A nanobody against a bacterial Imm33-like domain

The surface that this nanobody covers on its target, a bacterial Imm33-like domain-containing protein, consists of strands and neighboring loops, where acidic side chains lie beside aromatic and aliphatic ones. All structures and effects described here come from computer modelling, and none has been checked by experiment.

Target sequence: MQDQQRAVCLQVGAPNVGCNLHQKVGISRNVKEGLRPLNGLRIQPEGDTTGWYIWAGEVFFEASDFFVPLHVVHLADWAPLVIPYLGLPPGWRFLLTEHYEDVWEDRELLKQVEKDLFRSVR

Starting nanobody: QVQLVESGGGLVQAGGSLRLSCAASGIIFRDNAMAWYRQDPGKQRALVARIKVHGRTDYDDSVKGRFTISRDNAKNTVHLQMNSLKPEDTAVYYCNAFDIYTGVDYWGQGTQVTVSS

Modelled complex:
């Protein structure tokens, strides 16, 4: 886990900030259904969150119940593909399938973010 | 109707340059990772360069520092600038589009690049 996360961060030129197994991500239920692509974005962590929000498909909905909380330790059951990317810092995003990977910085995520959908995880 | 039309191939002396272009129609260009592949006789097509939806690029080791892939989402085009060409770069080059949501690949007809010594 840590070696893979270090490798991804090095590959894209990002600092590896880690991801605590006992903290939470926000994750949509359609991820467990095996739908693709898997999207992730990381905002500044708050409380018991890692700041990661993960969904399947092109877009997410801004409904307050779209993301549900999941401890990082359980992510392998839902989406093992995302685990190598979890060390990326706030402001980073990924889009993944079994055959496609994109990882990029989105500095708009570092601006003040106040969205109801993120509150349900906190 | 999806079309990928390559241009810019031809004959060039070693050390020279070519710029390949690929014009795409019938796809949602911004949803596609674009790439150039080459095919040697009797082999499968091999990746030369890819440019992803968010601009990240990947290159085969043999072309790093010599080739540059770029895309223009406004014109629905992808380009391969090929510098410092070598005889071993001789091949048919294919434009590829990969739709990141459907997982479908699209291919052009190919353009011949021939590098003489």
């Amino acid at each position: 886990m840590q070696d893979q996360q270090r490798a991804v961060c090095l590959q894209v030129g990002a600092p590896n900030v880690g991801c605590n197994l006992h903290q939470k991500v926000g994750i949509s239920r359609n991820v467990k259904e095996g739908l693709r692509p898997l999207n992730g974005l990381r905002i500044q962590p708050e409380g018991d969150t890692t700041g990661w929000y993960i969904w399947a498909g092109e877009v997410f909905f801004e409904a307050s119940d779209f993301f549900v909380p999941l401890h990082v330790v359980h992510l392998a059951d839902w989406a093992p593909l995302v685990i190598p990317y979890l060390g990326l810092p706030p402001g980073w995003r990924f889009l993944l399938t079994e055959h496609y990977e994109d990882v990029w910085e989105d500095r708009e995520l570092l601006k003040q973010v106040e969205k109801d959908l993120f509150r349900s995880v906190r | 109707q999806v079309q990928l039309v390559e241009s810019g191939g031809g004959l060039v002396q070693a050390g020279g340059s070519l710029r390949l272009s690929c014009a795409a129609s019938g796809i949602i260009f911004r949803d596609n990772a674009m790439a150039w592949y080459r095919q040697d006789p009797g082999k499968q097509r091999a990746l030369v360069a890819r440019i992803k939806v968010h601009g990240r690029t990947d290159y085969d080791d043999s072309v790093k520092g010599r080739f540059t892939i770029s895309r223009d989402n406004a014109k629905n085009t992808v380009h391969l600038q090929m510098n410092s060409l070598k005889p071993e770069d001789t091949a048919v080059y294919y434009c590829n589009a990969f739709d990141i949501y459907t997982g479908v690949d699209y291919w052009g007809q190919g353009t011949q690049v021939t590098v003489s010594s």

Numbering runs sequentially along each chain, without an antibody scheme. At the outset, the binder's CDR2 lies along target Tyr100, Glu101, Asp102 and Trp104. CDR3 meets target Pro37, Glu58, Leu95 and Tyr100, and Ala33 of CDR1 also rests on that tyrosine. Each design is compared with the template, the best sequence so far.

The first design is V53I+R56N+I100F. In CDR2, Val53 makes a backbone hydrogen bond to target Tyr100 and Arg56 forms a salt bridge with target Glu101, while Ile100 of CDR3 packs against target Leu95 and Tyr100. Relative to the template, these changes make a far poorer predicted binder. No reliable pose emerges, so the loss cannot be traced to one change.

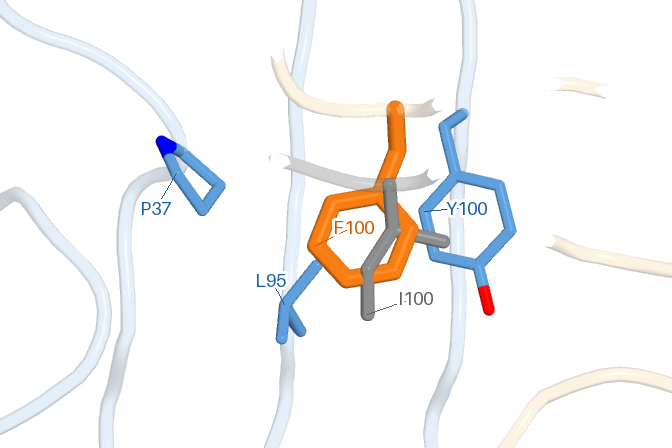
I100F beside target Pro37, Leu95 and Tyr100, with the old side chain gray, the new one orange and target residues blue. Throughout, dashed lines are the polar contacts of just the one model drawn; the description keeps to bonds found in a majority of the models.

R56L alone replaces the arginine paired with target Glu101. Applied to the template, it is predicted to disfavor binding strongly. The complex again has no dependable pose. Leucine offers neither charge nor side-chain hydrogen bonds, which this acidic stretch probably calls for.

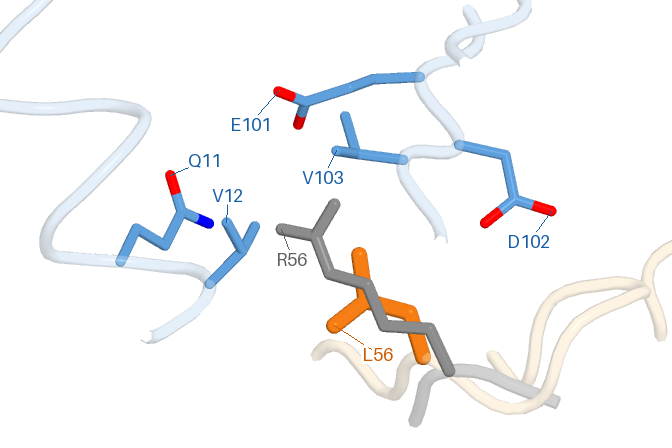
R56L with target Gln11, Val12, Glu101, Asp102 and Val103.

V53A+Y101H shortens the valine whose backbone bonds to target Tyr100 and replaces the CDR3 tyrosine lying against target Pro37 and Glu58. The variant is expected to engage the target less strongly than the template does. Its placement is uncertain. Both changes reduce nonpolar surface, a possible but unconfirmed cause.

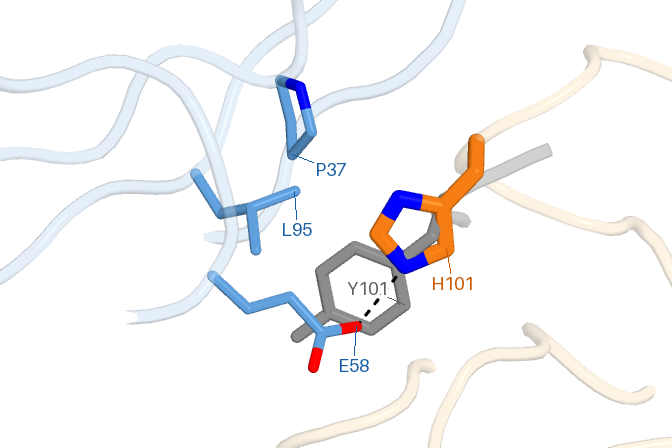
Y101H with target Pro37, Glu58 and Leu95.

V53I+Y101I puts isoleucine at those same two positions, which face target Tyr100 and the Pro37 and Glu58 pair. It makes a better predicted binder and becomes the template. Ile53 only grazes target Tyr100, and Ile101 packs against target Arg36. Binder Arg56 gains a salt bridge to target Asp102. Binder Phe98 moves from target Tyr100 to His99, and Ile100 gives up target Leu95 while gaining a backbone hydrogen bond to Thr97. The benefit may come from this resettling, and neither change can be credited alone.

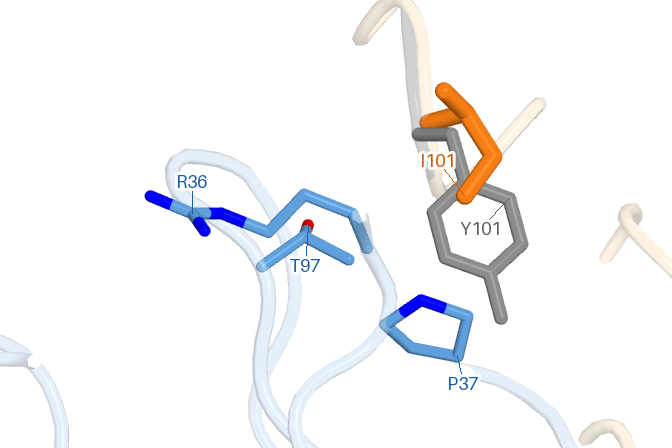
Y101I with target Arg36, Pro37 and Thr97, the earlier binder overlaid on the variant's pose.

H54L+G103K replaces a CDR2 histidine resting on target Trp104 and a CDR3 glycine that just brushes target His99. The pair disfavors binding in the model. Leu54 packs against target Glu58, Leu95 and Trp104, and Lys103 against His99, which loses its contact with binder Phe98. Added packing is not enough here, perhaps because leucine sits poorly beside a carboxylate or because lysine displaces the phenylalanine.

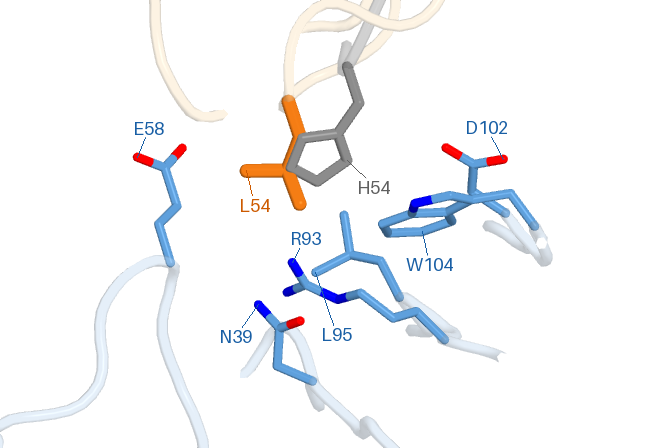
H54L among target Asn39, Glu58, Arg93, Leu95, Asp102 and Trp104.

F98M changes the CDR3 ring that packs on target His99. This variant is predicted to engage the target more strongly than the template, and it is carried forward. Met98 only lightly touches target His99 and Tyr100, but binder Thr102 gains a backbone hydrogen bond to His99. Binder Arg56 now packs against target Asp102, while His54 leaves target Trp104. The flexible methionine may let the CDR3 backbone settle against the target.

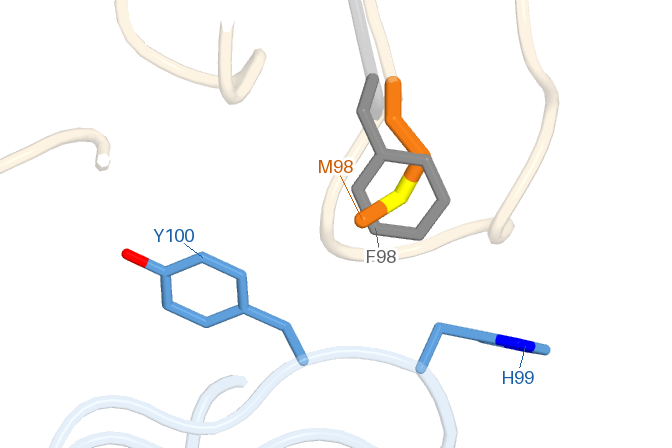
F98M with target His99 and Tyr100.

I53L+R56N+G103Y alters three contacts. Ile53 now packs on target Leu95 and bonds through its backbone to Tyr100, Arg56 lies against target Asp102 and Trp104 with a salt bridge to the aspartate, and Gly103 skims target His99. The result is a poorer predicted binder. Leu53 keeps the backbone bond but packs on Tyr100 instead of Leu95, Asn56 hydrogen bonds to target Asp102 and the Val103 backbone, and Tyr103 meets His99. Binder Lys52 also loses its salt bridge to Asp102, and Thr102 its bond to His99. Neutral hydrogen bonds may be a poor substitute for the lost charge pairs.

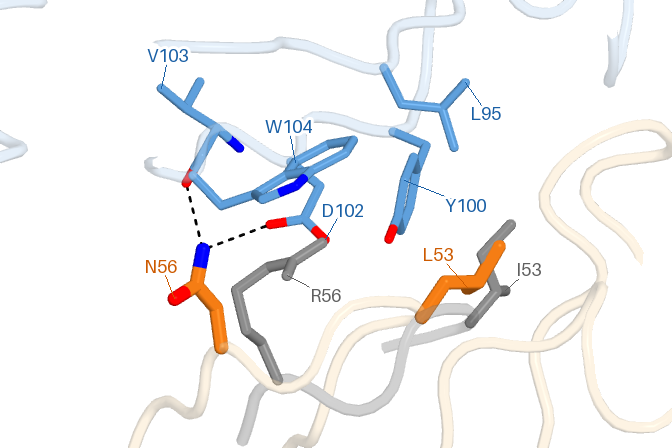
R56N and I53L with target Leu95, Tyr100, Asp102, Val103 and Trp104.

I53M+I100Y replaces two binder isoleucines, which pack on target Leu95 and Tyr100 and make backbone bonds to Tyr100 and Thr97, respectively. The changes are computed to disfavor binding sharply. Both backbone bonds survive, and the new tyrosine reaches target Pro37, Leu95 and Tyr100. However, Met53 lacks the Leu95 contact, and binder Lys52 and Arg56 both lose their salt bridges to target Asp102, the lysine turning to Glu101. The bulky ring may push CDR2 out of position, though the methionine could also be responsible.

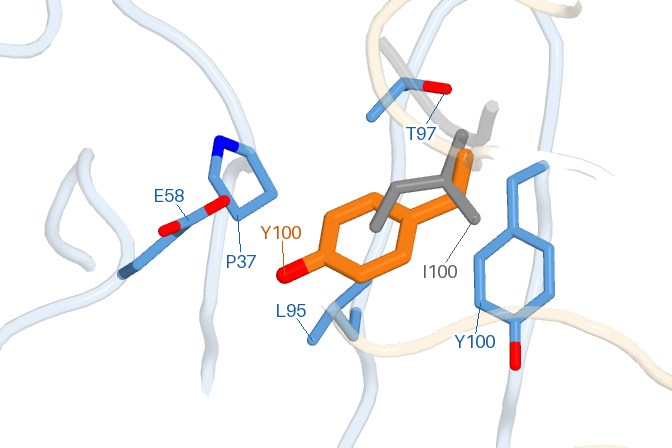
I100Y with target Pro37, Glu58, Leu95, Thr97 and Tyr100.

I53R+R56A exchanges the isoleucine on target Leu95 and the arginine on target Asp102 and Trp104. The variant is expected to engage the target far less strongly than the template. Arg53 keeps the backbone bond and forms a salt bridge with target Glu58, but no longer packs on Leu95. Ala56 scarcely reaches Asp102, and binder Lys52 again switches to target Glu101. A charge pair elsewhere apparently cannot make up for these losses.

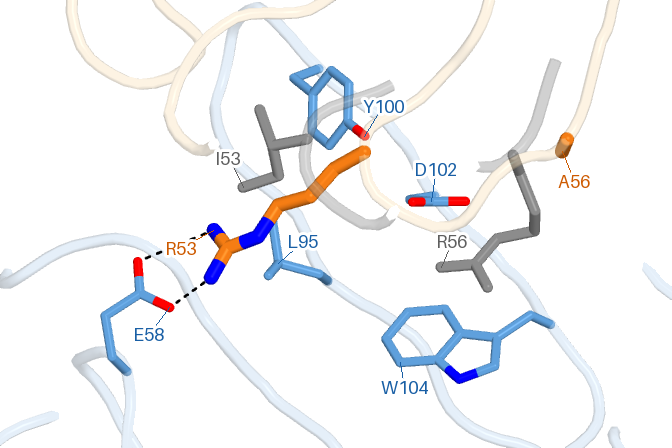
I53R and R56A with target Glu58, Leu95, Tyr100, Asp102 and Trp104.

K52G removes a CDR2 side chain that packs on target Tyr100 and Asp102, hydrogen bonds to the Glu101 backbone and forms a salt bridge with Asp102. It makes a roughly equivalent predicted binder, and the template stays unchanged. Gly52 hardly touches Tyr100, but binder Ala33 now packs on that ring and Met98 on target His99. These gains may offset the loss, or the lysine may contribute less than its contacts suggest.

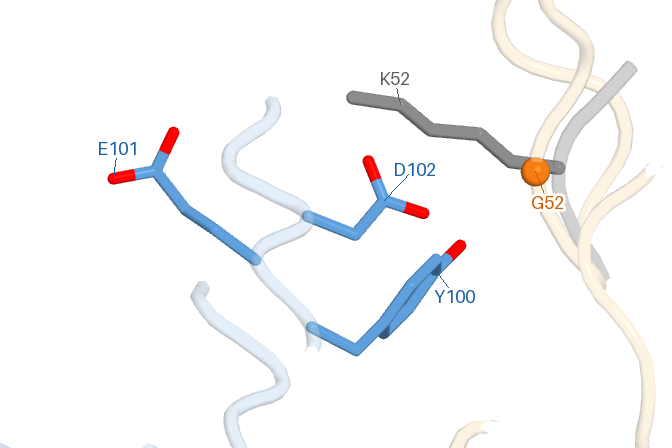
K52G with target Tyr100, Glu101 and Asp102.

I28T+K52G+H54R combines the same lysine removal with changes to Ile28 of CDR1, which has no consistent target contact, and His54, which in this template touches target Leu95. The combination favors binding in the model and becomes the template. Arg54 packs against target Asp102 and Trp104 and forms a salt bridge with the aspartate. Binder Arg56 gives up its packing on those two residues but keeps its own salt bridge, and Ala33 gains target Tyr100. Since Thr28 makes no lasting contact and K52G alone is neutral, Arg54 is the likeliest contributor, although it is not tested separately.

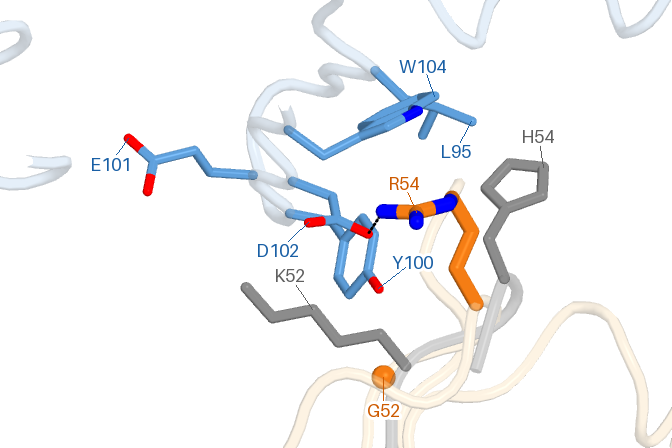
H54R and K52G with target Leu95, Tyr100, Glu101, Asp102 and Trp104.

G52R puts arginine where the glycine only grazes target Tyr100. The variant is predicted to engage the target less strongly than the template. Arg52 packs on target Tyr100 and Asp102 and binds Glu101 through a salt bridge and a hydrogen bond to its backbone. Binder Arg56 also pairs with Glu101, while Arg54 loses its salt bridge to Asp102 and Ile53 loses target Leu95. A third arginine may crowd this short loop.

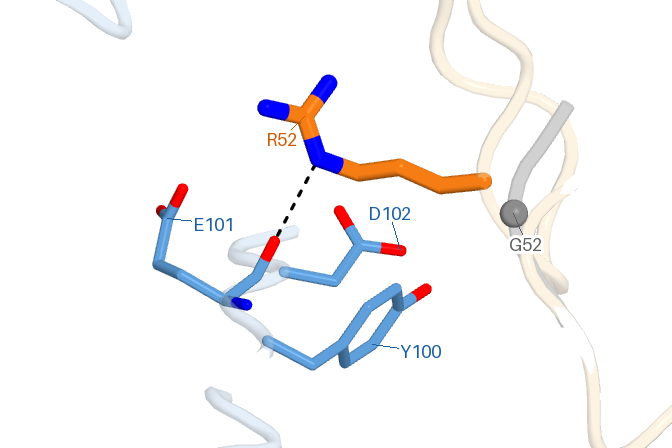
G52R with target Tyr100, Glu101 and Asp102.

I53K+R56D replaces the isoleucine lying on target Leu95 and Tyr100, along with the arginine bonded to target Asp102 and the Val103 backbone. It makes a far poorer predicted binder. No trustworthy pose is found. Plausibly, lysine suits the nonpolar patch badly and aspartate is repelled by the acidic stretch.

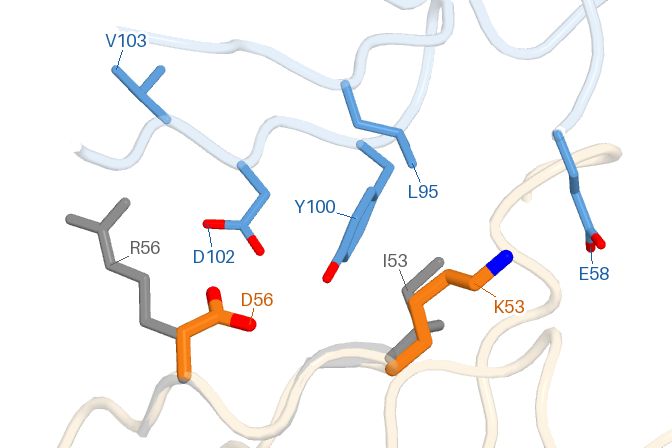
I53K and R56D with target Glu58, Leu95, Tyr100, Asp102 and Val103, the variant overlaid on the template's pose.

G52K+I53V+M98F restores three starting residues, replacing the glycine near target Tyr100, the isoleucine on Leu95 and Tyr100, and the methionine on His99. Together they are computed to disfavor binding. Lys52 forms a salt bridge with target Asp102 and Phe98 packs on His99, but Val53 does not reach Leu95. Binder Ala33 loses target Tyr100, and Thr102 loses its backbone bond to His99. That bond first appears with Met98, so its loss may reflect the phenylalanine's return.

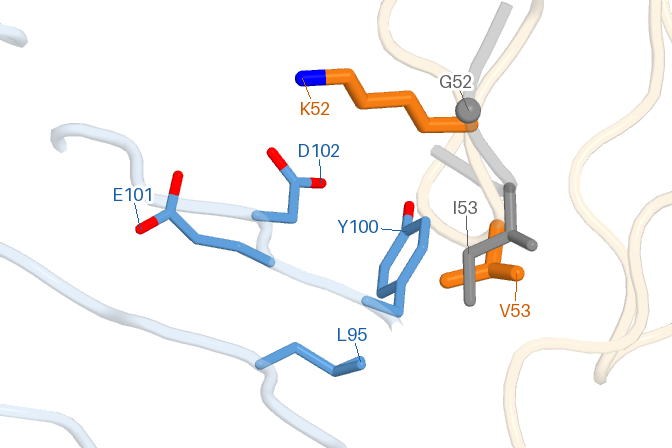
I53V and G52K with target Leu95, Tyr100, Glu101 and Asp102.

G52K alone returns lysine to the glycine position beside target Tyr100. This variant is expected to engage the target less strongly than the template, so the lysine could also account for part of the preceding result. It packs on target Tyr100 and Asp102 and bonds to the Glu101 backbone, without a salt bridge. The contacts do not explain the decline. Because lysine and glycine are about equal alongside His54, the extra positive charge may become unwelcome only once Arg54 is present.

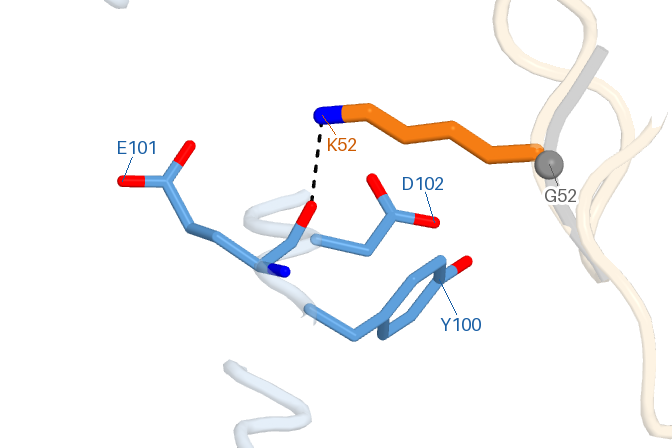
G52K with target Tyr100, Glu101 and Asp102.

G103Q adds a side chain to the CDR3 glycine that skims target His99. It makes a far poorer predicted binder. Gln103 only brushes target Arg36, Thr97, Glu98 and His99. Binder Ile100 loses its backbone bond to target Thr97, Ile53 stops packing on target Tyr100, and Arg56 moves its salt bridge from target Asp102 to Glu101. Glycine may provide clearance or a backbone shape that CDR3 needs, consistent with the declines in the designs carrying lysine or tyrosine here.

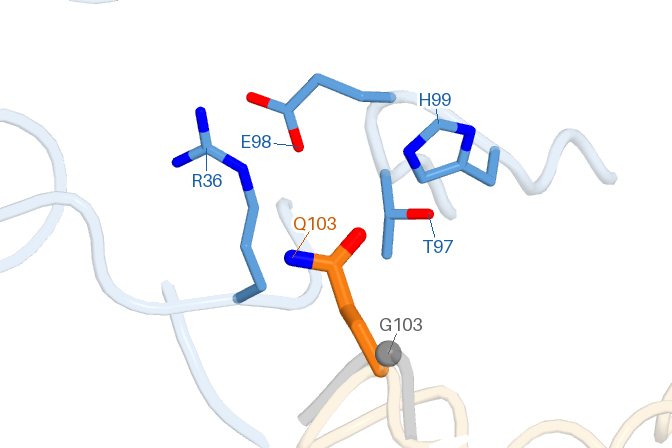
G103Q with target Arg36, Thr97, Glu98 and His99, the earlier binder overlaid on the variant's pose.

The best design overall is the one produced by I28T+K52G+H54R, which differs from the start by I28T+K52G+V53I+H54R+F98M+Y101I. It is predicted to bind far better than the starting nanobody, and its modelled interface is moderately confident.

Final nanobody: QVQLVESGGGLVQAGGSLRLSCAASGITFRDNAMAWYRQDPGKQRALVARIGIRGRTDYDDSVKGRFTISRDNAKNTVHLQMNSLKPEDTAVYYCNAMDIITGVDYWGQGTQVTVSS

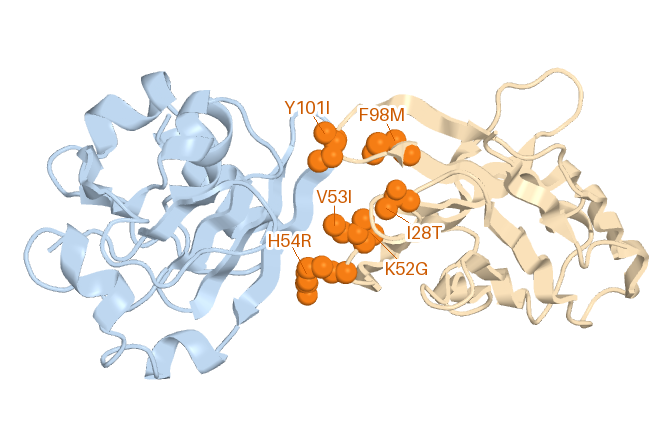
The final complex, with the target pale blue, the binder pale orange and side chains that differ from the start as orange spheres.

For this target, the predictions favor a binder that pairs positive charge with Asp102 and covers Leu95 and Tyr100 with nonpolar side chains. Binder arginines at 54 and 56 supply the charge, with Arg54 also resting on target Trp104. The evidence is firmest at 56, where every design lacking arginine fares worse. Isoleucines at binder 53 and 100, helped by Ala33, provide the nonpolar cover, and Ile101 lies against target Arg36. Methionine is preferred to phenylalanine at binder 98, beside target His99. The backbones of binder residues 53, 100 and 102 hydrogen bond to target Tyr100, Thr97 and His99, respectively.

The predictions also favor leaving room, with glycine at binder 103 and, once Arg54 is present, at 52. They argue against adding lysine or arginine at 52 in that setting and against removing the charge at 56. More tentatively, since these appear only in combinations, they discourage charged residues at 53 and aromatic rings at 100.